# Mutants of a Nanobody Against an Eel RING-Type Domain, in Order

The target is a RING-type domain-containing protein from the eel *Anguilla anguilla*, and the binder is a nanobody; residues are numbered sequentially along each chain as shown.

Target sequence: MHTCSVCRNIMDQPVIAFCCLGIVGCKVCVQNQLQSSNECMKCQRPCSSQSIFEASDLQDRLRLIRQEIQEKF

Starting nanobody sequence: QVQLQESGGGLVQAGGSLRLSCAASGSTSGIIATGWYRQAPGKLRELVAAISSGGSTMYADSVKGRFTISRDNAKNTVYLQMNSLKAEDTAVYYCNALYYPYFRESHYWGQGTQVTVSS

The two are predicted to dock like this:
């Protein structure tokens, strides 16, 4: 659920696509996919690297959530 | 859960300006982005502007240079300043919040506010 569909790791530098206002994956993974495809991997509409923007607040929240999960054990 | 309330719509002459407001209440700390969509009769809903919780903004080409999205964190309110309005901007405007508290993204919608641009 917190993982990037491209690299299957917990998202690092998660990005949002303007075409669907949705979380699409890690910044690097999404940028690499958009070099070979002009479609959003989430909604399939036209998308480019200039149509994504960072969700930096989500990255901070993911770090806090991971820390809290680890601390409960 | 989040509730969104739009306001600021109305009737305006072409070339005029309006400012829309989207006030958020509830568990607002889970919002990571807010967007303004519009839908005219018989047309598909389109996203015209978005702002992330970190402050990054993005616009549809049809509104660039005329519309500005901004946020007041103290009021949990996102604004859409619409200048140089055209008849083509006539639509119901909806705000939408991208919400991601723990493990599942979701979207919350307001009820919409009508903007009518007369010539």
């Amino acid at each position: 659920m917190h993982t990037c569909s491209v690299c299957r790791n917990i998202m690092d530098q998660p990005v949002i696509a303007f075409c669907c206002l949705g979380i699409v994956g890690c910044k690097v993974c999404v940028q690499n996919q958009l070099q070979s495809s002009n479609e959003c991997m989430k909604c399939q509409r036209p998308c480019s690297s200039q149509s994504i923007f960072e969700a930096s607040d989500l990255q901070d929240r993911l770090r806090l959530i991971r820390q809290e999960i680890q601390e409960k054990f | 859960q989040v509730q969104l309330q739009e306001s600021g719509g109305g009737l305006v002459q072409a070339g005029g300006s309006l400012r829309l407001s989207c006030a958020a209440s509830g568990s607002t700390s889970g919002i990571i982005a807010t967007g303004w969509y519009r839908q005219a009769p018989g047309k598909l809903r389109e996203l015209v502007a978005a702002i992330s919780s970190g402050g990054s903004t993005m616009y549809a080409d049809s509104v660039k240079g005329r519309f500005t999205i901004s946020r007041d964190n103290a009021k949990n309110t996102v604004y859409l300043q619409m200048n140089s309005l055209k008849a083509e901007d006539t639509a119901v405007y909806y705000c939408n919040a991208l919400y991601y508290p723990y493990f599942r993204e979701s979207h919350y919608w307001g009820q919409g506010t009508q903007v009518t641009v007369s010539s």

Every structure described here is a computed model, and every effect on binding is a computer's estimate from the modelled interface, not a laboratory measurement.

1. The first mutant carries a single replacement in CDR1 of the nanobody, I32Y, and it is computed to be favorable. In the starting design, I32 rests against I23 and L58 of the target. Y32 keeps the contact with L58, exchanges I23 for D57, and forms a hydrogen bond to the target's R61. A likely reason is that tyrosine offers both an aromatic face and a polar hydroxyl to a patch that mixes greasy and charged residues. I32Y enters the running best.

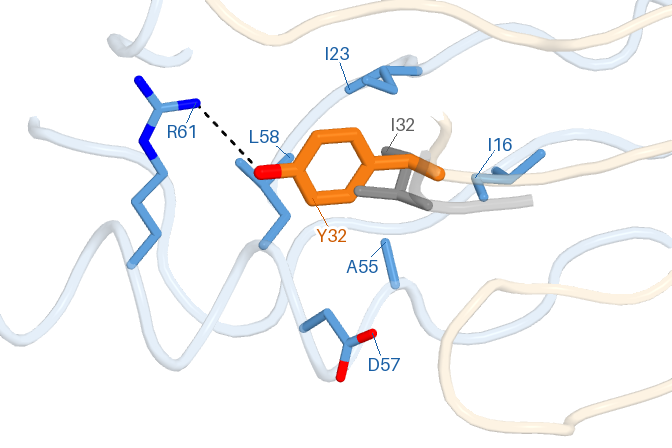
I32Y, with the old side chain in gray, the new one in orange and target residues including D57, L58 and R61 in blue. The close-ups each come from a single predicted structure, whose polar contacts are dashed; the discussion ignores those that don't recur across predictions.

2. The next mutant combines M58V in CDR2 with F103Q in CDR3, and it is predicted to be strongly deleterious. M58 lies against the target's F18, S51 and F53; V58 reaches only F18 and F53. F103 covers M1, H2, R61, L62 and I65 of the target, whereas Q103 retains just a backbone-to-backbone hydrogen bond with M1. Both replacements give up nonpolar contact, which probably contributes, but the pair cannot be separated. Neither is kept.

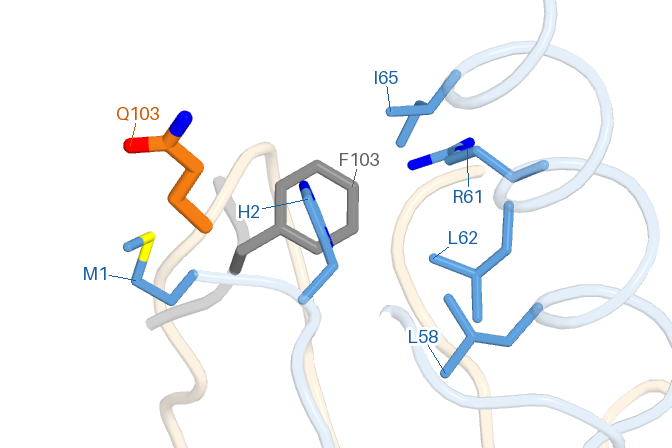
F103Q, with target residues M1, H2, R61, L62 and I65 among those drawn.

3. T34L, in CDR1, is predicted to be neutral. Threonine and leucine alike come only marginally near the target's L21, and no other contact shifts. A side chain this far from the target probably has little influence on binding, whatever its polarity. The running best is unchanged.

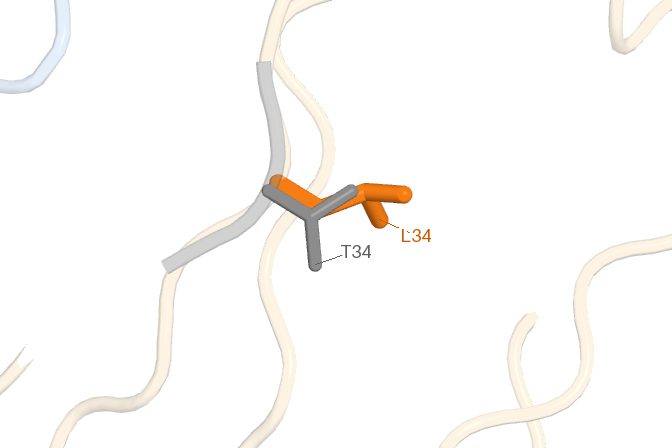
T34L, where no target residue lies close enough to be drawn.

4. H107N, in CDR3, is expected to be a weaker binder. H107 of the running best makes a hydrogen bond to the backbone of the target's L21 and also lies against that residue. N107 preserves the hydrogen bond but not the packing, while the nanobody's L98 gains a contact with G22. The smaller asparagine presumably covers L21 less well, so the hydrogen bond alone does not seem to be enough. Histidine stays.

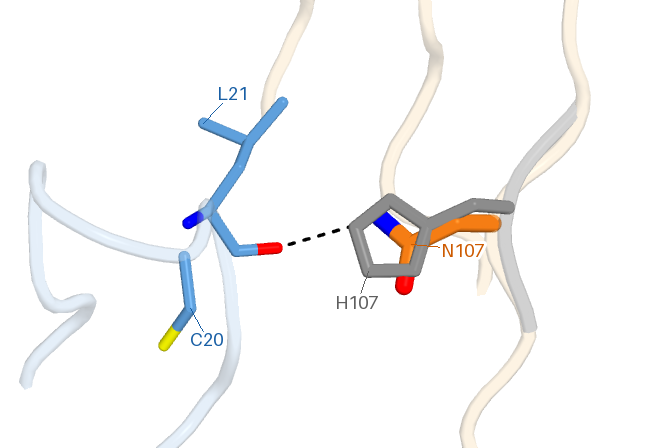
H107N, beside target residues C20 and L21.

5. S52D in CDR2 and L98F in CDR3 are made together, and the mutant is computed to be highly unfavorable. In the running best, S52 touches the target's F53, and L98 sits against I16, L21 and I23. The model cannot place either new side chain with confidence, so there are no new contacts to compare. A negative charge facing F53 is a plausible problem, but this mutant alone cannot say which replacement does the harm. Both are dropped.

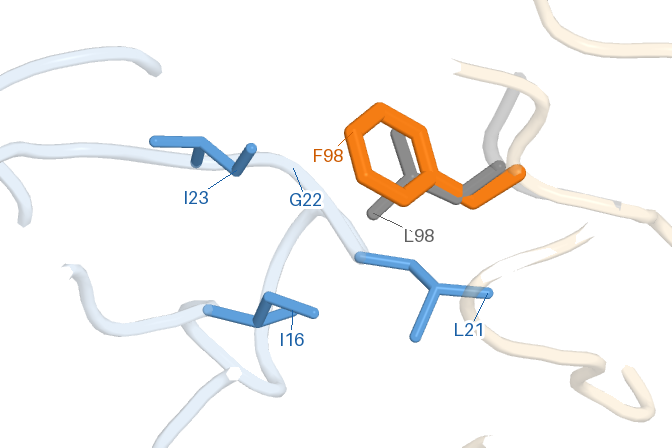
L98F, with target residues I16, L21, G22 and I23.

6. M58N in CDR2 is paired with Y100F in CDR3, and the result is expected to be a weaker binder. N58 forms a hydrogen bond to the backbone of the target's Q50 and still meets F18 and F53, but it leaves S51. Y100 had a hydrogen bond to the backbone of M1 and contacts with M11, I23 and L58; F100 keeps I23 and L58, adds H2, and gains a backbone hydrogen bond to R61. The nanobody's F103 also loses contacts with M1 and H2. Phenylalanine lacks the hydroxyl that tyrosine can use for hydrogen bonding, which may matter here, though the blame cannot be divided. The running best keeps M58 and Y100.

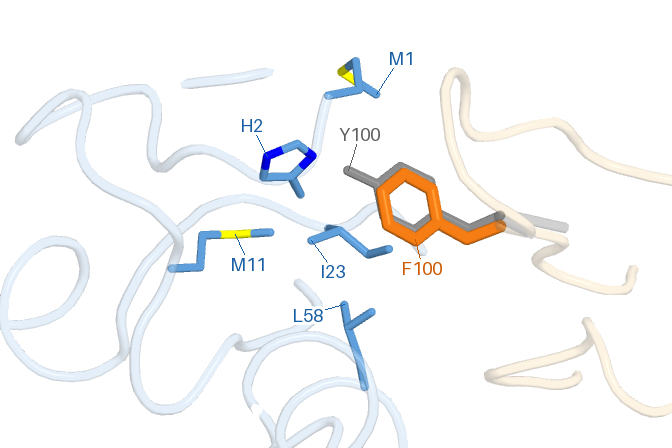
Y100F, with target residues M1, H2, M11, I23 and L58.

7. L98F, now tested alone in CDR3, is predicted to be deleterious. L98 contacts the target's I16, L21 and I23, and F98 holds all three while adding G22. Elsewhere M58 gains I52, but L47 in the framework loses L21. More contact does not mean a better score here; the bulkier ring perhaps fits this small nonpolar site less comfortably. The drop is smaller than when S52D came along, which suggests that L98F was not the whole of that problem. Leucine remains.

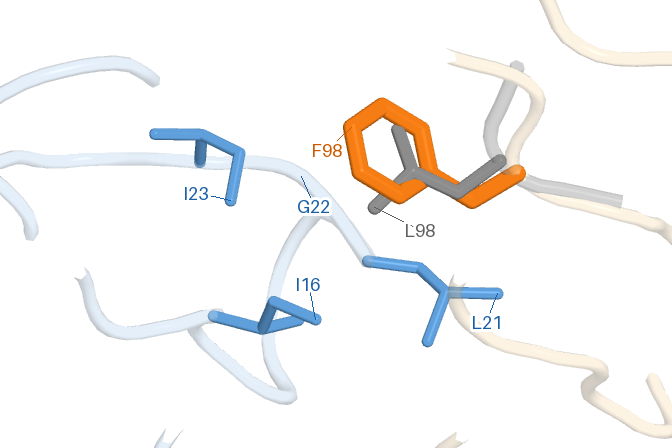
L98F as a lone replacement, with target residues I16, L21, G22 and I23.

8. G30F in CDR1 and F103G in CDR3 form the next mutant, which is computed to be favorable. G30 had no lasting contact with the target, whereas F30 lies against R61. F103 had broad contact with M1, H2, R61, L62 and I65; G103 has only a backbone hydrogen bond to H2. Y100 gains packing on H2 but loses its hydrogen bond to the backbone of M1, and P101 loses a backbone hydrogen bond to R61. The aromatic ring at position 30 may compensate for the one removed at 103, but the contacts do not settle which replacement helps. Both join the running best.

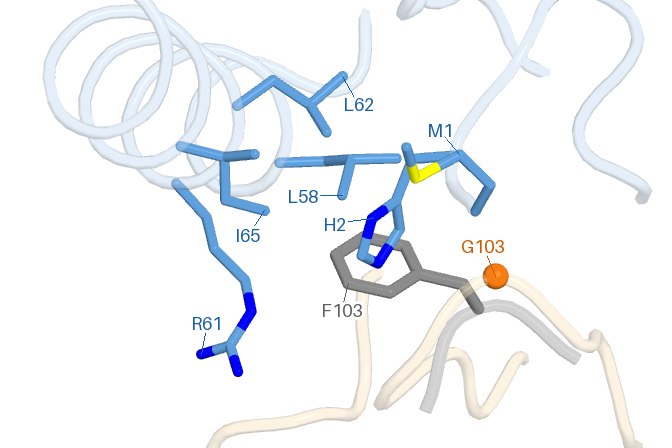
F103G, with target residues M1, H2, R61, L62 and I65 among those drawn.

9. S52T in CDR2 and Y102D in CDR3 come next, and together they are predicted to be beneficial. T52 touches the target's F53 just as S52 did. Y102 was only marginally near M1 and H2, and D102 is only marginally near H2 and R61. Around them, A50 gains F53, while S53 loses its packing on D57 and S56 its contact with F53. A negative charge near positively charged R61 could help, but these small changes do not clearly explain the gain. Both replacements are carried forward.

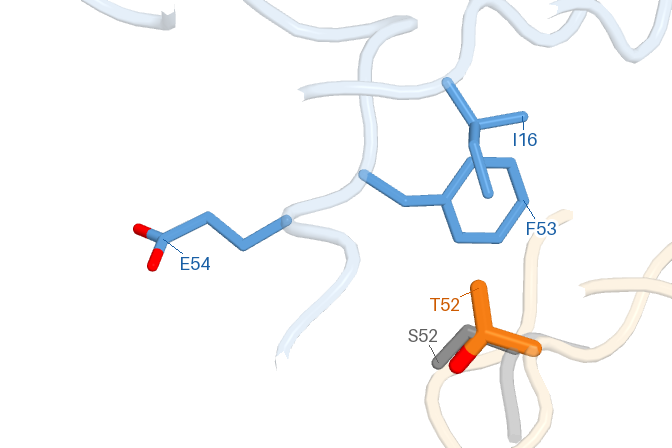
S52T, with target residues I16, F53 and E54.

10. T57E in CDR2 joins E105Q in CDR3, and the mutant is predicted to be neutral. Position 57 grazes the target's F53 before and after. E105 makes a salt bridge with K42, a hydrogen bond to the backbone of I23, and a contact with G22. Q105 keeps the hydrogen bond and lies against I23 and K42, but, being uncharged, cannot form the salt bridge. Either that salt bridge contributes little to the prediction, or something else in the mutant offsets its loss. The running best stands.

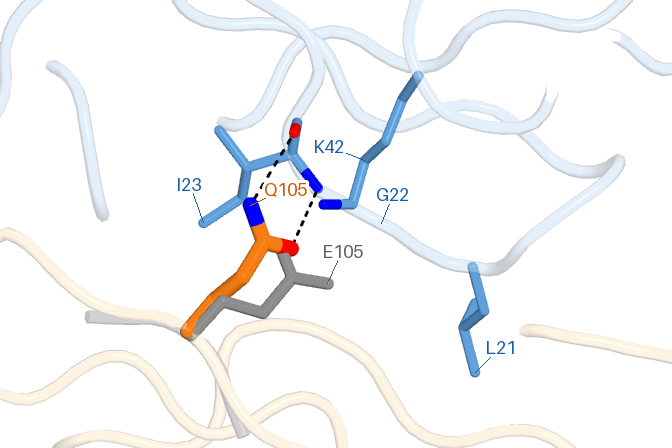
E105Q, with target residues L21, G22, I23 and K42.

11. A50D, a lone replacement in CDR2, is computed to be highly unfavorable. A50 lies against two aromatic residues of the target, F18 and F53. D50 has no confidently modelled position, so its contacts cannot be described. Placing a charged group against nonpolar rings is the likeliest difficulty. Alanine stays.

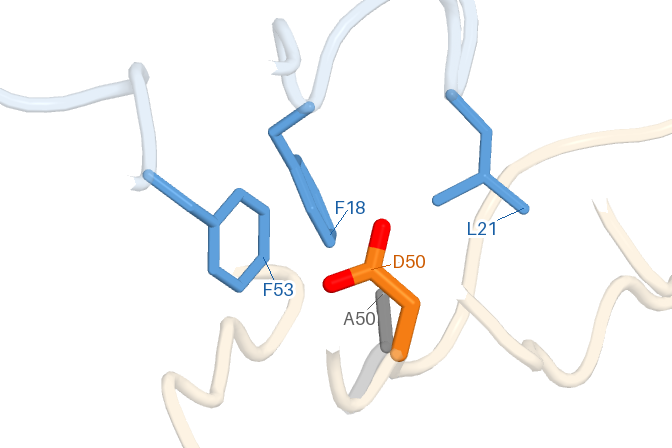
A50D, laid onto the earlier design's pose, with target residues F18, L21 and F53.

12. G54H, also in CDR2, is predicted to be neutral. G54 comes only marginally near the target's S56 and D57, and H54 settles against S56. One extra contact with a small polar residue at this spot apparently adds little. The replacement is not adopted.

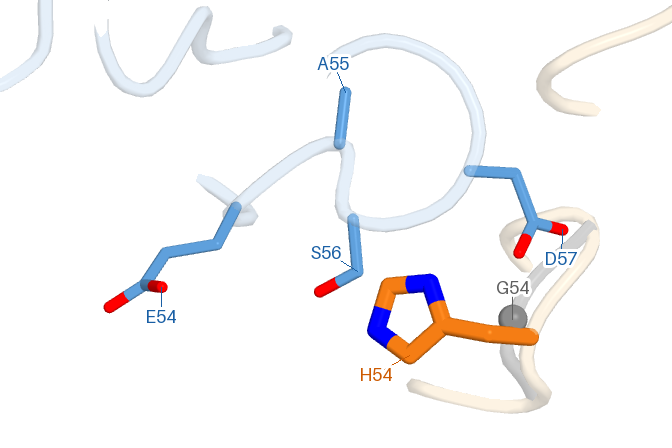
G54H, with target residues E54, A55, S56 and D57.

13. Two CDR3 replacements, L98I and G103F, make a mutant expected to be a weaker binder. I98 contacts the target's I16 and I23, as L98 did, and also L21. F103 lies against M1, but the backbone hydrogen bond from G103 to H2 is gone; one from D102 to H2 appears. A33 loses L21, and E105 loses G22. The altered shape at 98 and the added bulk at 103 are both possible causes, and this mutant does not distinguish them. L98 and G103 remain.

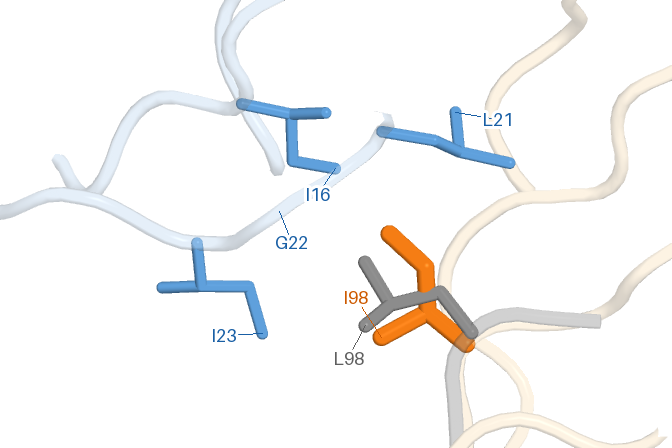
L98I, with target residues I16, L21, G22 and I23.

14. Y59L in CDR2 accompanies Y100W in CDR3, and the mutant is predicted to be deleterious. Position 59 is only marginally near the target's F18 in either form. W100 keeps H2, I23 and L58 and spreads over R61, L62 and I65, but it gives up M11 and the backbone hydrogen bond to R61. In addition, F30 and Y32 both lose their contacts with R61. The larger tryptophan may crowd the neighbors that share R61, although Y59L cannot be excluded as a cause. Neither is retained.

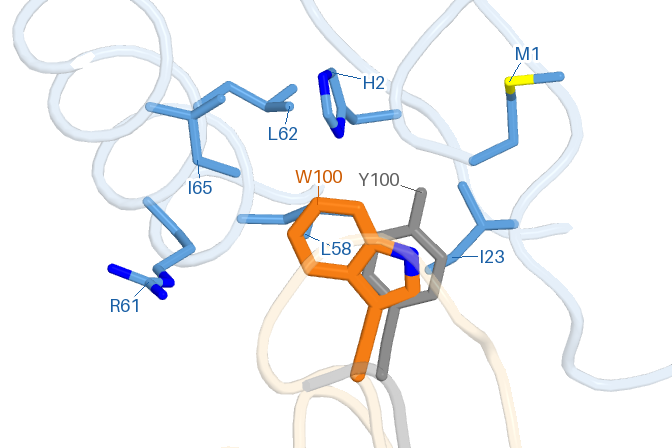
Y100W, with target residues H2, I23, R61, L62 and I65 among those drawn.

15. Y32L in CDR1 and M58R in CDR2 are combined, and the mutant is computed to be unfavorable. Y32 contacts D57 and L58 and hydrogen-bonds to R61 of the target; L32 touches I23 and L58 instead. M58 covers F18, S51, I52 and F53, while R58 keeps F18 and F53 and forms a hydrogen bond to the backbone of I52. F30 also loses R61. Leucine cannot replace tyrosine's hydrogen bond, a probable part of the deficit, but the two effects are not isolated. Y32 and M58 stay.

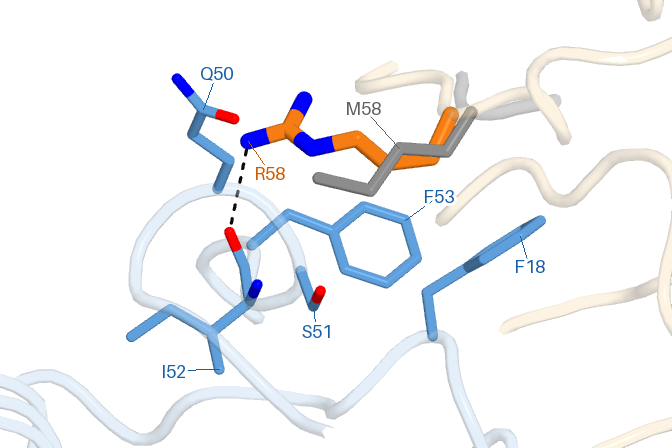
M58R, with target residues F18, Q50, S51, I52 and F53.

16. Y100W returns, this time with H107I, also in CDR3, and the mutant is predicted to be strongly deleterious. W100 again reaches R61, L62 and I65 of the target while losing M11 and the backbone hydrogen bond to R61. H107 has a hydrogen bond to the backbone of L21 and packs against it; I107 has only a marginal approach to L21. Isoleucine's side chain cannot hydrogen-bond, which probably adds to the loss, though the share due to each replacement is unknown. The running best is unaltered.

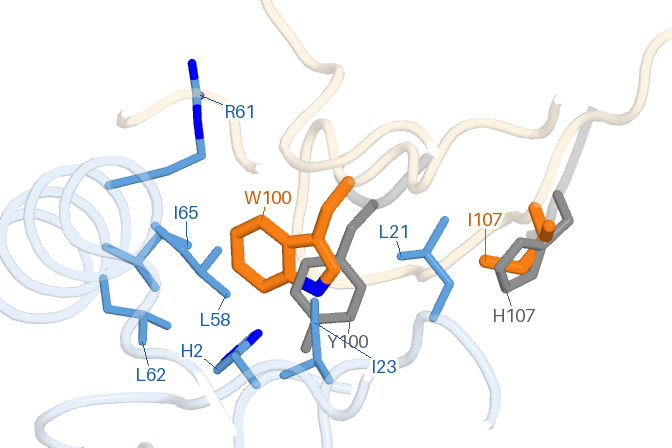
Y100W and H107I, with target residues H2, L21, R61, L62 and I65 among those drawn.

17. A50I, alone in CDR2, is expected to be a weaker binder. I50 keeps the contacts of A50 with the target's F18 and F53 and adds L21. Around it, however, A33 loses L21, T52 loses F53, and M58 loses I52. The larger side chain probably crowds its neighbors, so its own extra contact does not pay. A50 is kept.

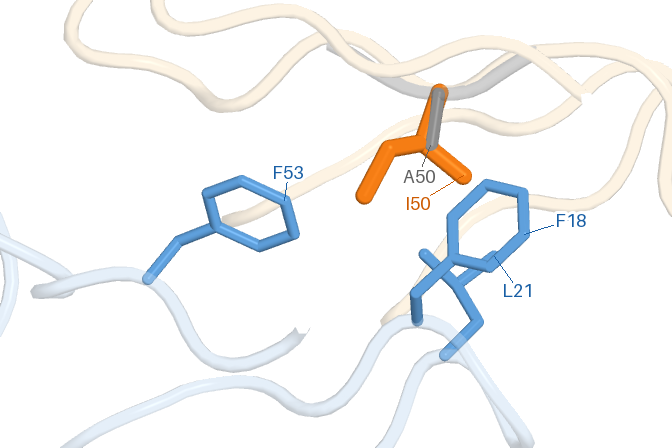
A50I, with target residues F18, L21 and F53.

The overall best is therefore the ninth mutant, which carries G30F, I32Y, S52T, Y102D and F103G. Its predicted improvement over the starting design is large, and its interface is modelled with confidence.

Final nanobody sequence: QVQLQESGGGLVQAGGSLRLSCAASGSTSFIYATGWYRQAPGKLRELVAAITSGGSTMYADSVKGRFTISRDNAKNTVYLQMNSLKAEDTAVYYCNALYYPDGRESHYWGQGTQVTVSS

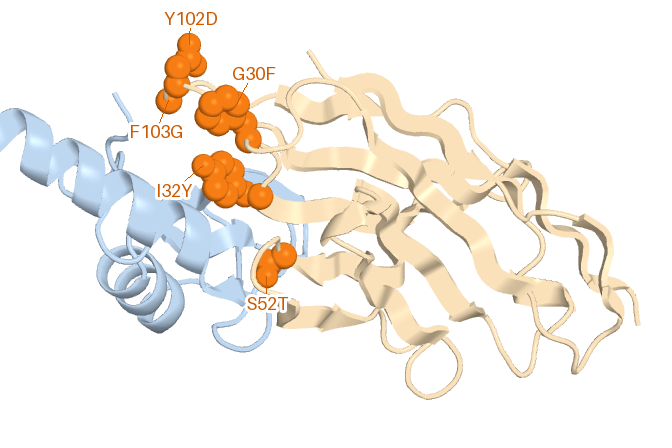
The whole final complex, with the target in pale blue, the nanobody in pale orange and the side chains that differ from the start as orange spheres.

Taken together, the predictions favor a binder that meets this target with a closely fitted nonpolar center and a polar, aromatic edge. At the center, nanobody position 50 faces the target's F18 and F53 and calls for a small, uncharged side chain: aspartate is much worse and isoleucine worse, each tested alone. Position 98, against I16 and I23, favors leucine; phenylalanine alone is unfavorable, and isoleucine fares poorly in a pair. Methionine at 58 is the best supported choice beside F18 and F53, since valine, asparagine and arginine all appear in weaker mutants, though always with a partner.

At the edge, tyrosine at 32 suits D57, L58 and R61. Tyrosine at 100 also seems preferable to phenylalanine or tryptophan, but neither was tested alone. Histidine at 107 should both hydrogen-bond to and cover L21. Glycine at 103 and phenylalanine at 30 are favored as a pair, as are threonine at 52 and aspartate at 102, so their separate merits remain open. Positions 34 and 54 tolerate change, and the salt bridge from E105 to K42 is not shown to be essential. Above all, avoid charge against F18 and F53, and do not assume that a larger side chain with more contacts will be predicted to bind better.